Side-chain swaps in a nanobody against a PqqD family protein

How can a nanobody grip a site that offers strand backbone in one place and the sides of helices in another? Backbone groups need well-aligned hydrogen-bond partners, while the nearby side chains mix oily, polar and charged surfaces. The target here is a PqqD family protein from an Oscillospiraceae bacterium, possibly one domain of it. All structures and binding effects below are computed, and none is measured.

Target sequence: MKLKYNFVMNKVADKTVAVAVGDDLANFGGFIKMNDTGAFIFGLLKKDITKEEIINAVMNEYEGVTKPEAEASVSEFLDQLKQSDVIE

Starting nanobody: QVQLQESGGGLVQPGGSLRLSCAASGLSISYFSMSWYRQAPGKERELVATTSASGGSTQYADSVKGRFTISRDNAKNTVSLQMNSLKPEDTAVYYCNLLQKGDLADVNYWGQGTQVTVSS

The predicted pose of the binder on its target:
């Protein structure tokens, strides 16, 4: 799975905002506002990646996250992105 | 591609009524809360009305309570705003908004806006 569009990501205060760029702006005009964990996962999705690989990357990046917590959080985020036409 | 298109704006006399409609394409609105915002010249964009993704909860700005009604039709992929007893202070560009809140992200879409003018 990966992002459907080319996004630029900018830090605005304590959040990261993603918007589509170039020709993709005409096809995706939404705004995605993410916390640091969301932005980390979003960056991984710039290339084709599996859900299990994302879960492992989250557990390696953040101390104190259990596997069930990472699975739940990653699953909900990916479902959200799919429902919002952000990922394939 | 995702698009939001507002319609139903126009010129109306005080005390009149208008019905705004927002049609979404490229996604299902069933996953999103939907809101109407308005912005008058020289003022900040303000929330007018919102309806939850389930349709079970609605909220209104105090200035429009009892006069405006938000409704959604997931089968037609539309949200509407019935505006009754219109006043000159309701004059603004009205915008449709879709929002999906999540623990890690919020995803927003905005429409282009439709002008409502309430004038004698």

Residues are numbered sequentially along each chain, without an antibody numbering scheme. The binder meets the target mainly through its CDR3 loop, with further contacts from CDR1 and the framework. Each variant is compared with the parent, the best design so far, and every swap is in the binder.

Variant 1. Gly102 in CDR3 only grazes target Gln80. What does Gly102→His do? Prediction: Affinity decreases. The histidine packs against target Glu76, Phe77 and Gln80, but binder Val107 loses its contact with Gln80. Added contact is evidently not enough, perhaps because the loop needs the flexibility or small size of glycine here.

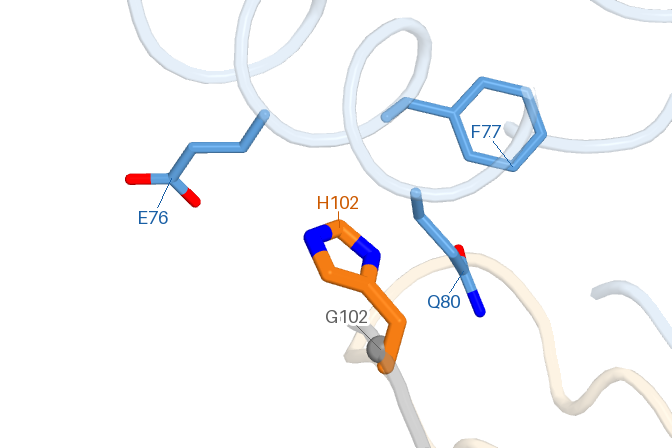
Gly102→His beside target Glu76, Phe77 and Gln80, with the old side chain gray, the new one orange and target residues blue, as in all close-ups. In every panel, a dashed line is a polar contact in that particular model; the text counts only contacts that most of the models share.

Variant 2. Lys101 in CDR3 lies at the fringe of target Gln80. Does reversing its charge with Lys101→Glu matter? Prediction: The swap is neutral, and the parent stays. Glutamate makes the same marginal contact, which suggests that neither charge has a partner here.

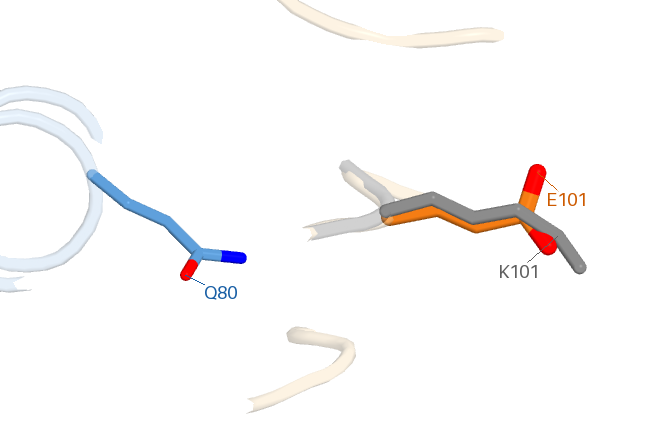
Lys101→Glu near target Gln80.

Variant 3. Phe32 in CDR1 rests on target Ser84. What follows from Phe32→Thr? Prediction: The swap is deleterious. Threonine has no steady target contact, binder Tyr31 leaves target Gln83, and binder Val107 leaves Ser84. Although binder Tyr109 gains a hydrogen bond to Ser84, the phenyl ring probably provides support that a short side chain cannot.

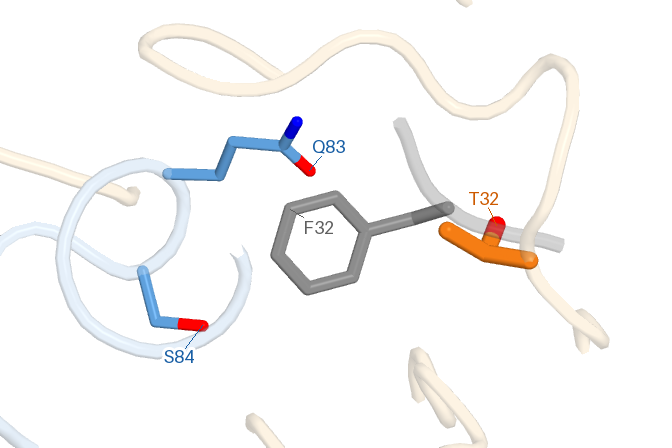
Phe32→Thr with target Gln83 and Ser84.

Variant 4. Asn108 in CDR3 pairs backbone to backbone with target Phe31 and also packs against it. How does Asn108→Tyr fare? Prediction: Affinity increases, and this variant becomes the parent. Tyrosine keeps both interactions and also reaches target Lys33. Its broad ring likely suits the surface formed by a phenyl group and the hydrocarbon stem of a lysine, two side chains on the same face of the strand.

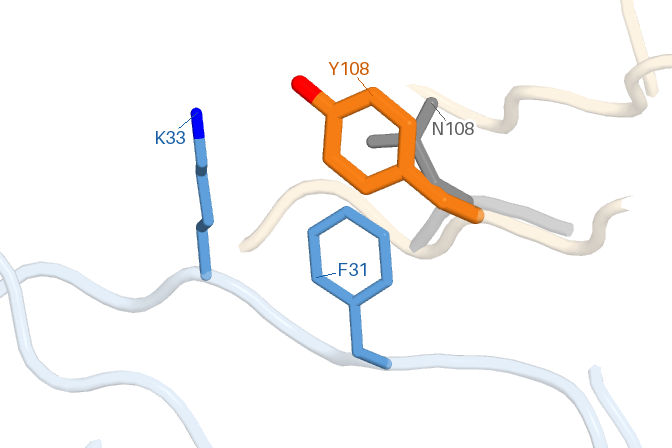
Asn108→Tyr with target Phe31 and Lys33.

Variant 5. In CDR1, Tyr31 and Phe32 lean on target Gln83 and Ser84, respectively. In CDR3, Asp103 makes a backbone hydrogen bond to target Asn35 and sits near the like charge of Glu76. What is the joint effect of Tyr31→His, Phe32→His and Asp103→Thr? Prediction: Together they are deleterious. Thr103 removes the charge conflict and hydrogen-bonds to Glu76, but neither histidine keeps a steady hold on the target. The CDR1 losses may outweigh that gain, though the three swaps cannot be judged separately.

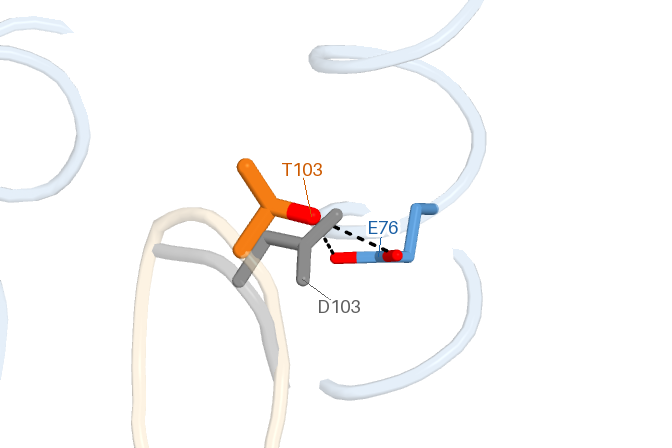
Asp103→Thr with target Glu76.

Variant 6. Gln100 in CDR3 hydrogen-bonds to target Gln80, Gln83 and Ser84. Asp103 is still close to target Glu76, and Asp106 pairs with the backbone of target Lys33. What happens with Gln100→His, Asp103→Arg and Asp106→Glu? Prediction: The set is beneficial, and all three swaps enter the parent. His100 preserves the hydrogen bonds and adds packing on Gln83. Arg103 keeps the backbone bond to target Asn35 without the repulsion, and the longer Glu106 forms a salt bridge with Lys33. Each is a plausible contributor, but none is tested alone.

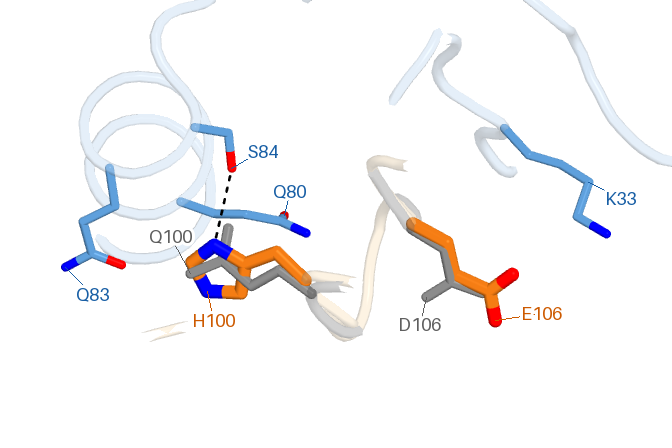
Gln100→His and Asp106→Glu with target Lys33, Gln80, Gln83 and Ser84.

Variant 7. Gly55 in CDR2 has no lasting contact with the target. Does Gly55→Thr make a difference? Prediction: Affinity is essentially unchanged, and the swap is not kept. Threonine finds no partner either, as expected for a position away from the interface.

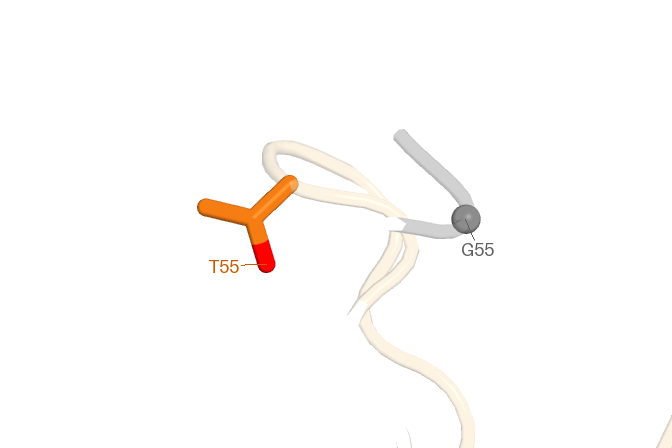
Gly55→Thr, with the old binder laid onto the new pose and no target residue close enough to draw.

Variant 8. In CDR3, Gly102 skims target Gln80 and Arg103 bonds through its backbone to Asn35. Ala105 packs on target Met34 and Phe77 and makes a backbone bond to Gln80. How do Gly102→Phe, Arg103→Ile and Ala105→Gly act together? Prediction: Affinity decreases sharply. Phe102 lodges against target Phe77, Gln80 and Leu81, while positions 103 and 105 lose their hydrogen bonds and binder His100 loses those to Gln80 and Gln83. Bulk at 102 may disturb the loop, consistent with variant 1, but the other swaps could share the blame.

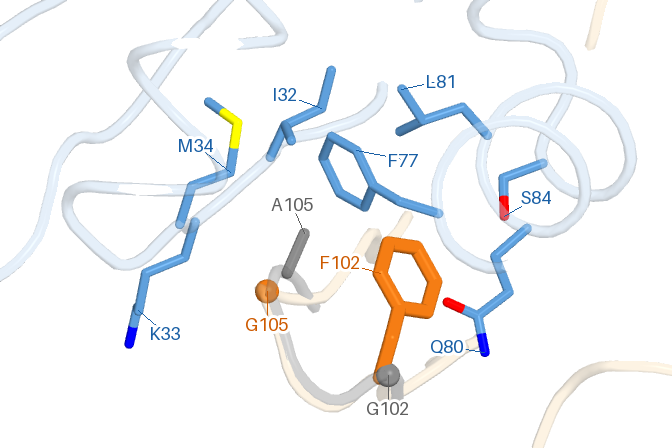
Ala105→Gly and Gly102→Phe with target Ile32, Lys33, Met34, Phe77, Gln80, Leu81 and Ser84.

Variant 9. Ser54 in CDR2 stands clear of the target. What comes of Ser54→Lys? Prediction: The effect is neutral, leaving the parent in place. Lysine also stays out of contact. Binder His100 and Trp110 shed some interactions without an evident cost, so small shifts in modelled contacts deserve cautious reading.

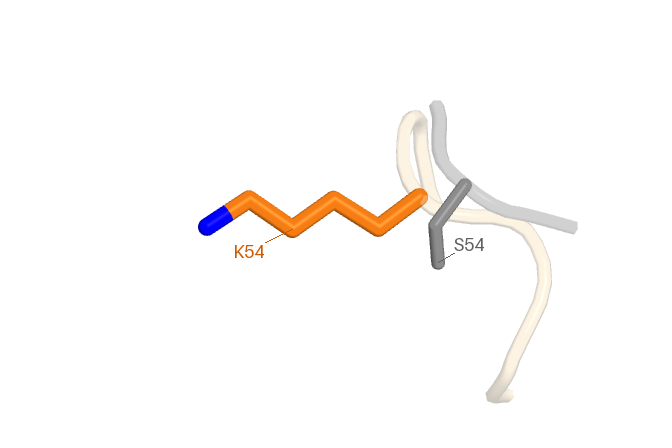
Ser54→Lys, with no target residue near enough to draw.

Variant 10. Binder Ser33 and Met34 in CDR1 make no steady target contact, whereas His100 engages target Gln80, Gln83 and Ser84. What results from Ser33→Asp, Met34→Ala and His100→Lys? Prediction: The combination is deleterious. Lys100 holds only Gln80, and the new CDR1 residues remain off the target. Lysine may be unable to bridge polar groups as glutamine and histidine do. Shrinking the binder's methionine, normally buried in a nanobody, could also unsettle CDR1.

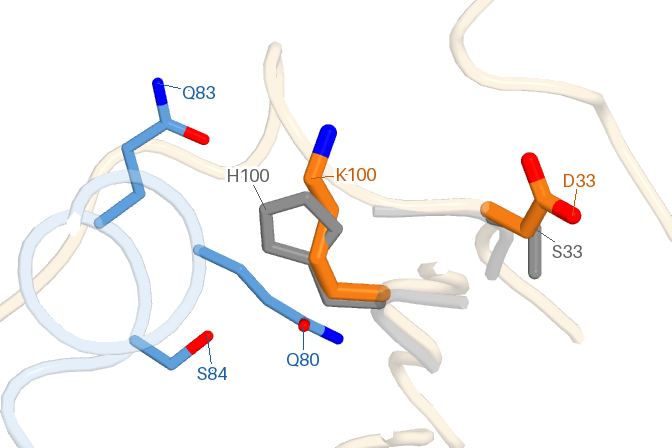
His100→Lys and Ser33→Asp with target Gln80, Gln83 and Ser84.

Variant 11. Binder Tyr31 packs on target Gln83, and Tyr108 covers target Phe31 and Lys33. What do Tyr31→Gly and Tyr108→Trp do as a pair? Prediction: Affinity falls. Glycine gives up Gln83, and tryptophan, despite its size, retains Phe31 but no longer packs on Lys33. Either loss could account for the result.

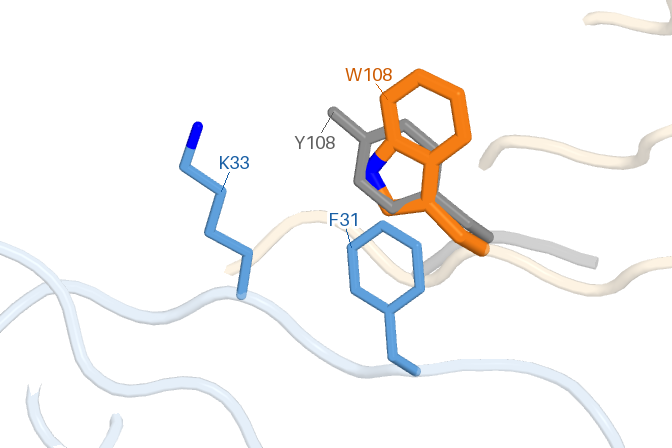
Tyr108→Trp with target Phe31 and Lys33.

Variant 12. The parent's Tyr31 lies against target Gln83. What is the effect of Tyr31→Glu alone? Prediction: This swap is deleterious. Glutamate scarcely reaches Gln83, and binder His100 loses its packing on that residue and its bond to Ser84. Since the same His100 losses appear harmless in variant 9, the likelier cause is replacing a flat ring with a flexible, charged chain.

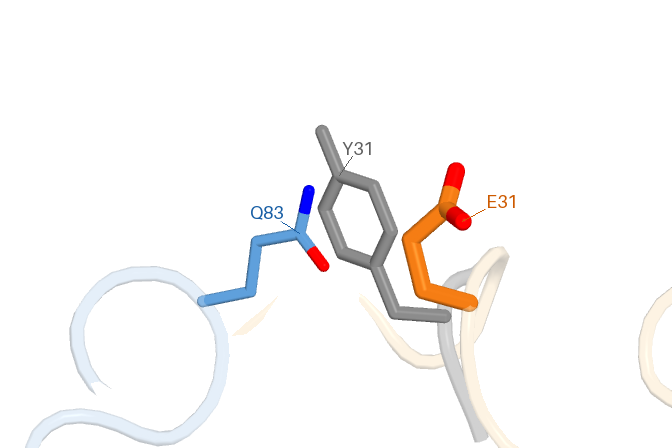
Tyr31→Glu with target Gln83.

Variant 13. Gly26 in CDR1 just brushes target Asp85. How does the design respond to Gly26→Pro? Prediction: Affinity stays about level, and the parent is retained. Proline touches Asp85 just as lightly, so this edge of the site seems indifferent to the stiffer backbone.

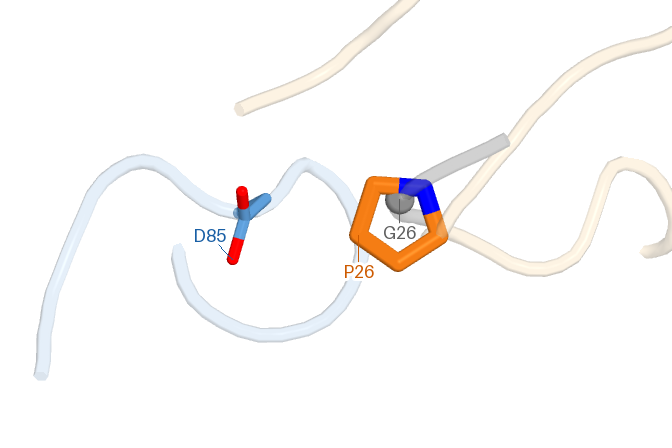
Gly26→Pro near target Asp85.

Variant 14. Binder Tyr31 still rests on target Gln83. What does Tyr31→His do by itself? Prediction: It is neutral and is not carried forward. Histidine maintains the packing on Gln83, supporting the idea that a ring is what suits this position. The same histidine loses that contact in variant 5, possibly because neighboring Phe32 is replaced there too.

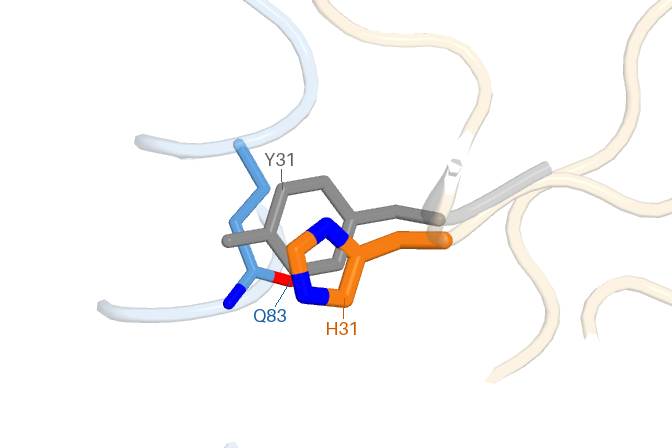
Tyr31→His with target Gln83.

Variant 15. Leu27 in CDR1 lightly touches target Gln83 and Ser84. Ala105 packs on target Met34 and Phe77 and bonds through its backbone to Gln80. What is the outcome of Leu27→Val with Ala105→Gly? Prediction: Affinity increases, and both swaps join the parent. Val27 settles on Ser84, while Gly105 keeps the Gln80 bond but gives up the packing. The contacts do not fully explain the gain or say which swap supplies it. Glycine at 105 is at least tolerated here, so it is unlikely to explain variant 8 alone.

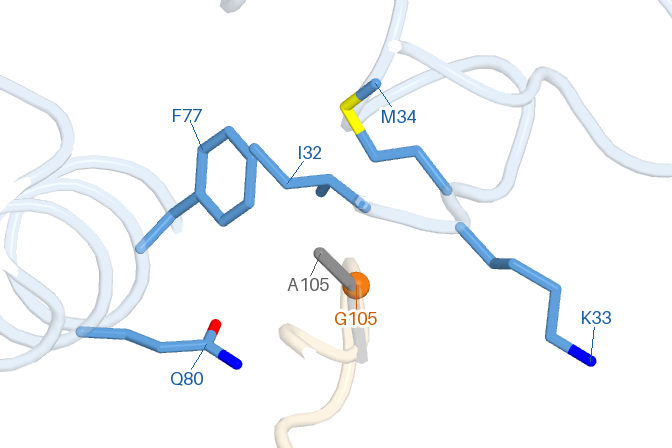
Ala105→Gly with target Ile32, Lys33, Met34, Phe77 and Gln80.

Variant 16. Binder Tyr31 contacts target Gln83, and Tyr108 spans target Phe31 and Lys33. How do Tyr31→Thr and Tyr108→Leu fare together? Prediction: The pair is strongly deleterious. Threonine hardly meets Gln83, and binder His100 loses its hydrogen bond to that residue. Leucine keeps the backbone pairing and packing with Phe31 but misses Lys33. Removing both rings probably weakens two separate patches, in unknown proportions.

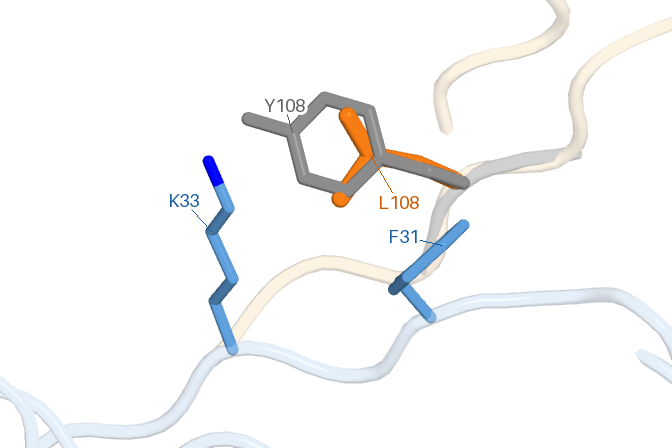
Tyr108→Leu with target Phe31 and Lys33.

Variant 17. Binder Phe32 sits on target Ser84. Leu104 in CDR3 pairs with the backbone of target Asn35 and nestles among Thr37, Gly38, Ser73 and Phe77. What follows from Phe32→Asn and Leu104→Phe? Prediction: Affinity decreases greatly. Asn32 loses steady contact, and binder Val27 and Tyr31 lose their packing as well, echoing variant 3. Phe104 keeps the backbone bond but trades Gly38 for Glu76. It may fit this hollow less well than leucine, although its own effect is not isolated.

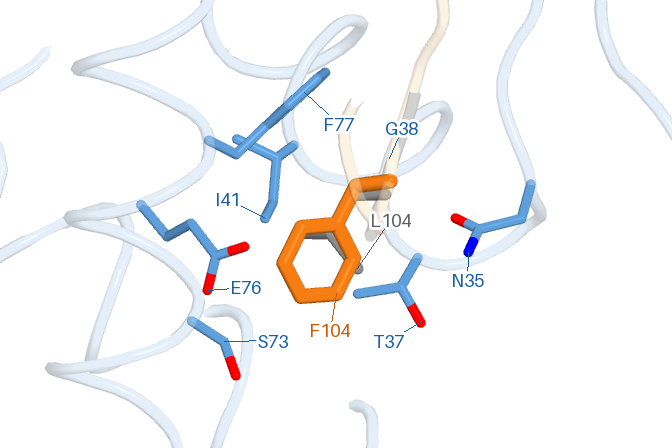
Leu104→Phe with target Asn35, Thr37, Gly38, Ile41, Ser73, Glu76 and Phe77.

The best design overall is variant 15, which carries Leu27→Val, Gln100→His, Asp103→Arg, Ala105→Gly, Asp106→Glu and Asn108→Tyr. Its predicted affinity is far higher than that of the starting nanobody, and its interface is modelled with confidence.

Final nanobody: QVQLQESGGGLVQPGGSLRLSCAASGVSISYFSMSWYRQAPGKERELVATTSASGGSTQYADSVKGRFTISRDNAKNTVSLQMNSLKPEDTAVYYCNLLHKGRLGEVYYWGQGTQVTVSS

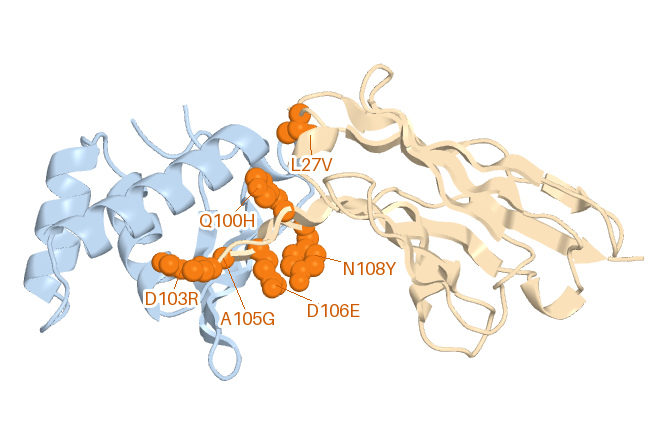
The whole final complex, with the target pale blue, the binder pale orange and side chains that differ from the start shown as orange spheres.

What does this target want from a binder? The predictions favor a CDR3 that runs along the target's strand, with binder positions 104, 106 and 108 pairing with the backbones of target Asn35, Lys33 and Phe31. Tyrosine at 108 has the clearest support, covering both Phe31 and Lys33. Leu104 fills the hollow between helices, while the unvaried Val107 and Tyr109 pack near target Ile32 and Phe28, respectively. His100 supplies hydrogen bonds to target Gln80, Gln83 and Ser84. Arg103, Glu106, Val27 and Gly105 are supported only in combination, and the final model shows Arg103 bonding to target Ser73 but no Glu106 salt bridge.

In CDR1, the predictions favor a ring at 31, tyrosine or histidine, against target Gln83, and phenylalanine at 32 against Ser84. They argue against small polar residues at 32, glutamate at 31, bulky side chains at 102 and, more tentatively, an acid at 103 near target Glu76. The swaps tried at binder positions 26, 54, 55 and 101 make little predicted difference.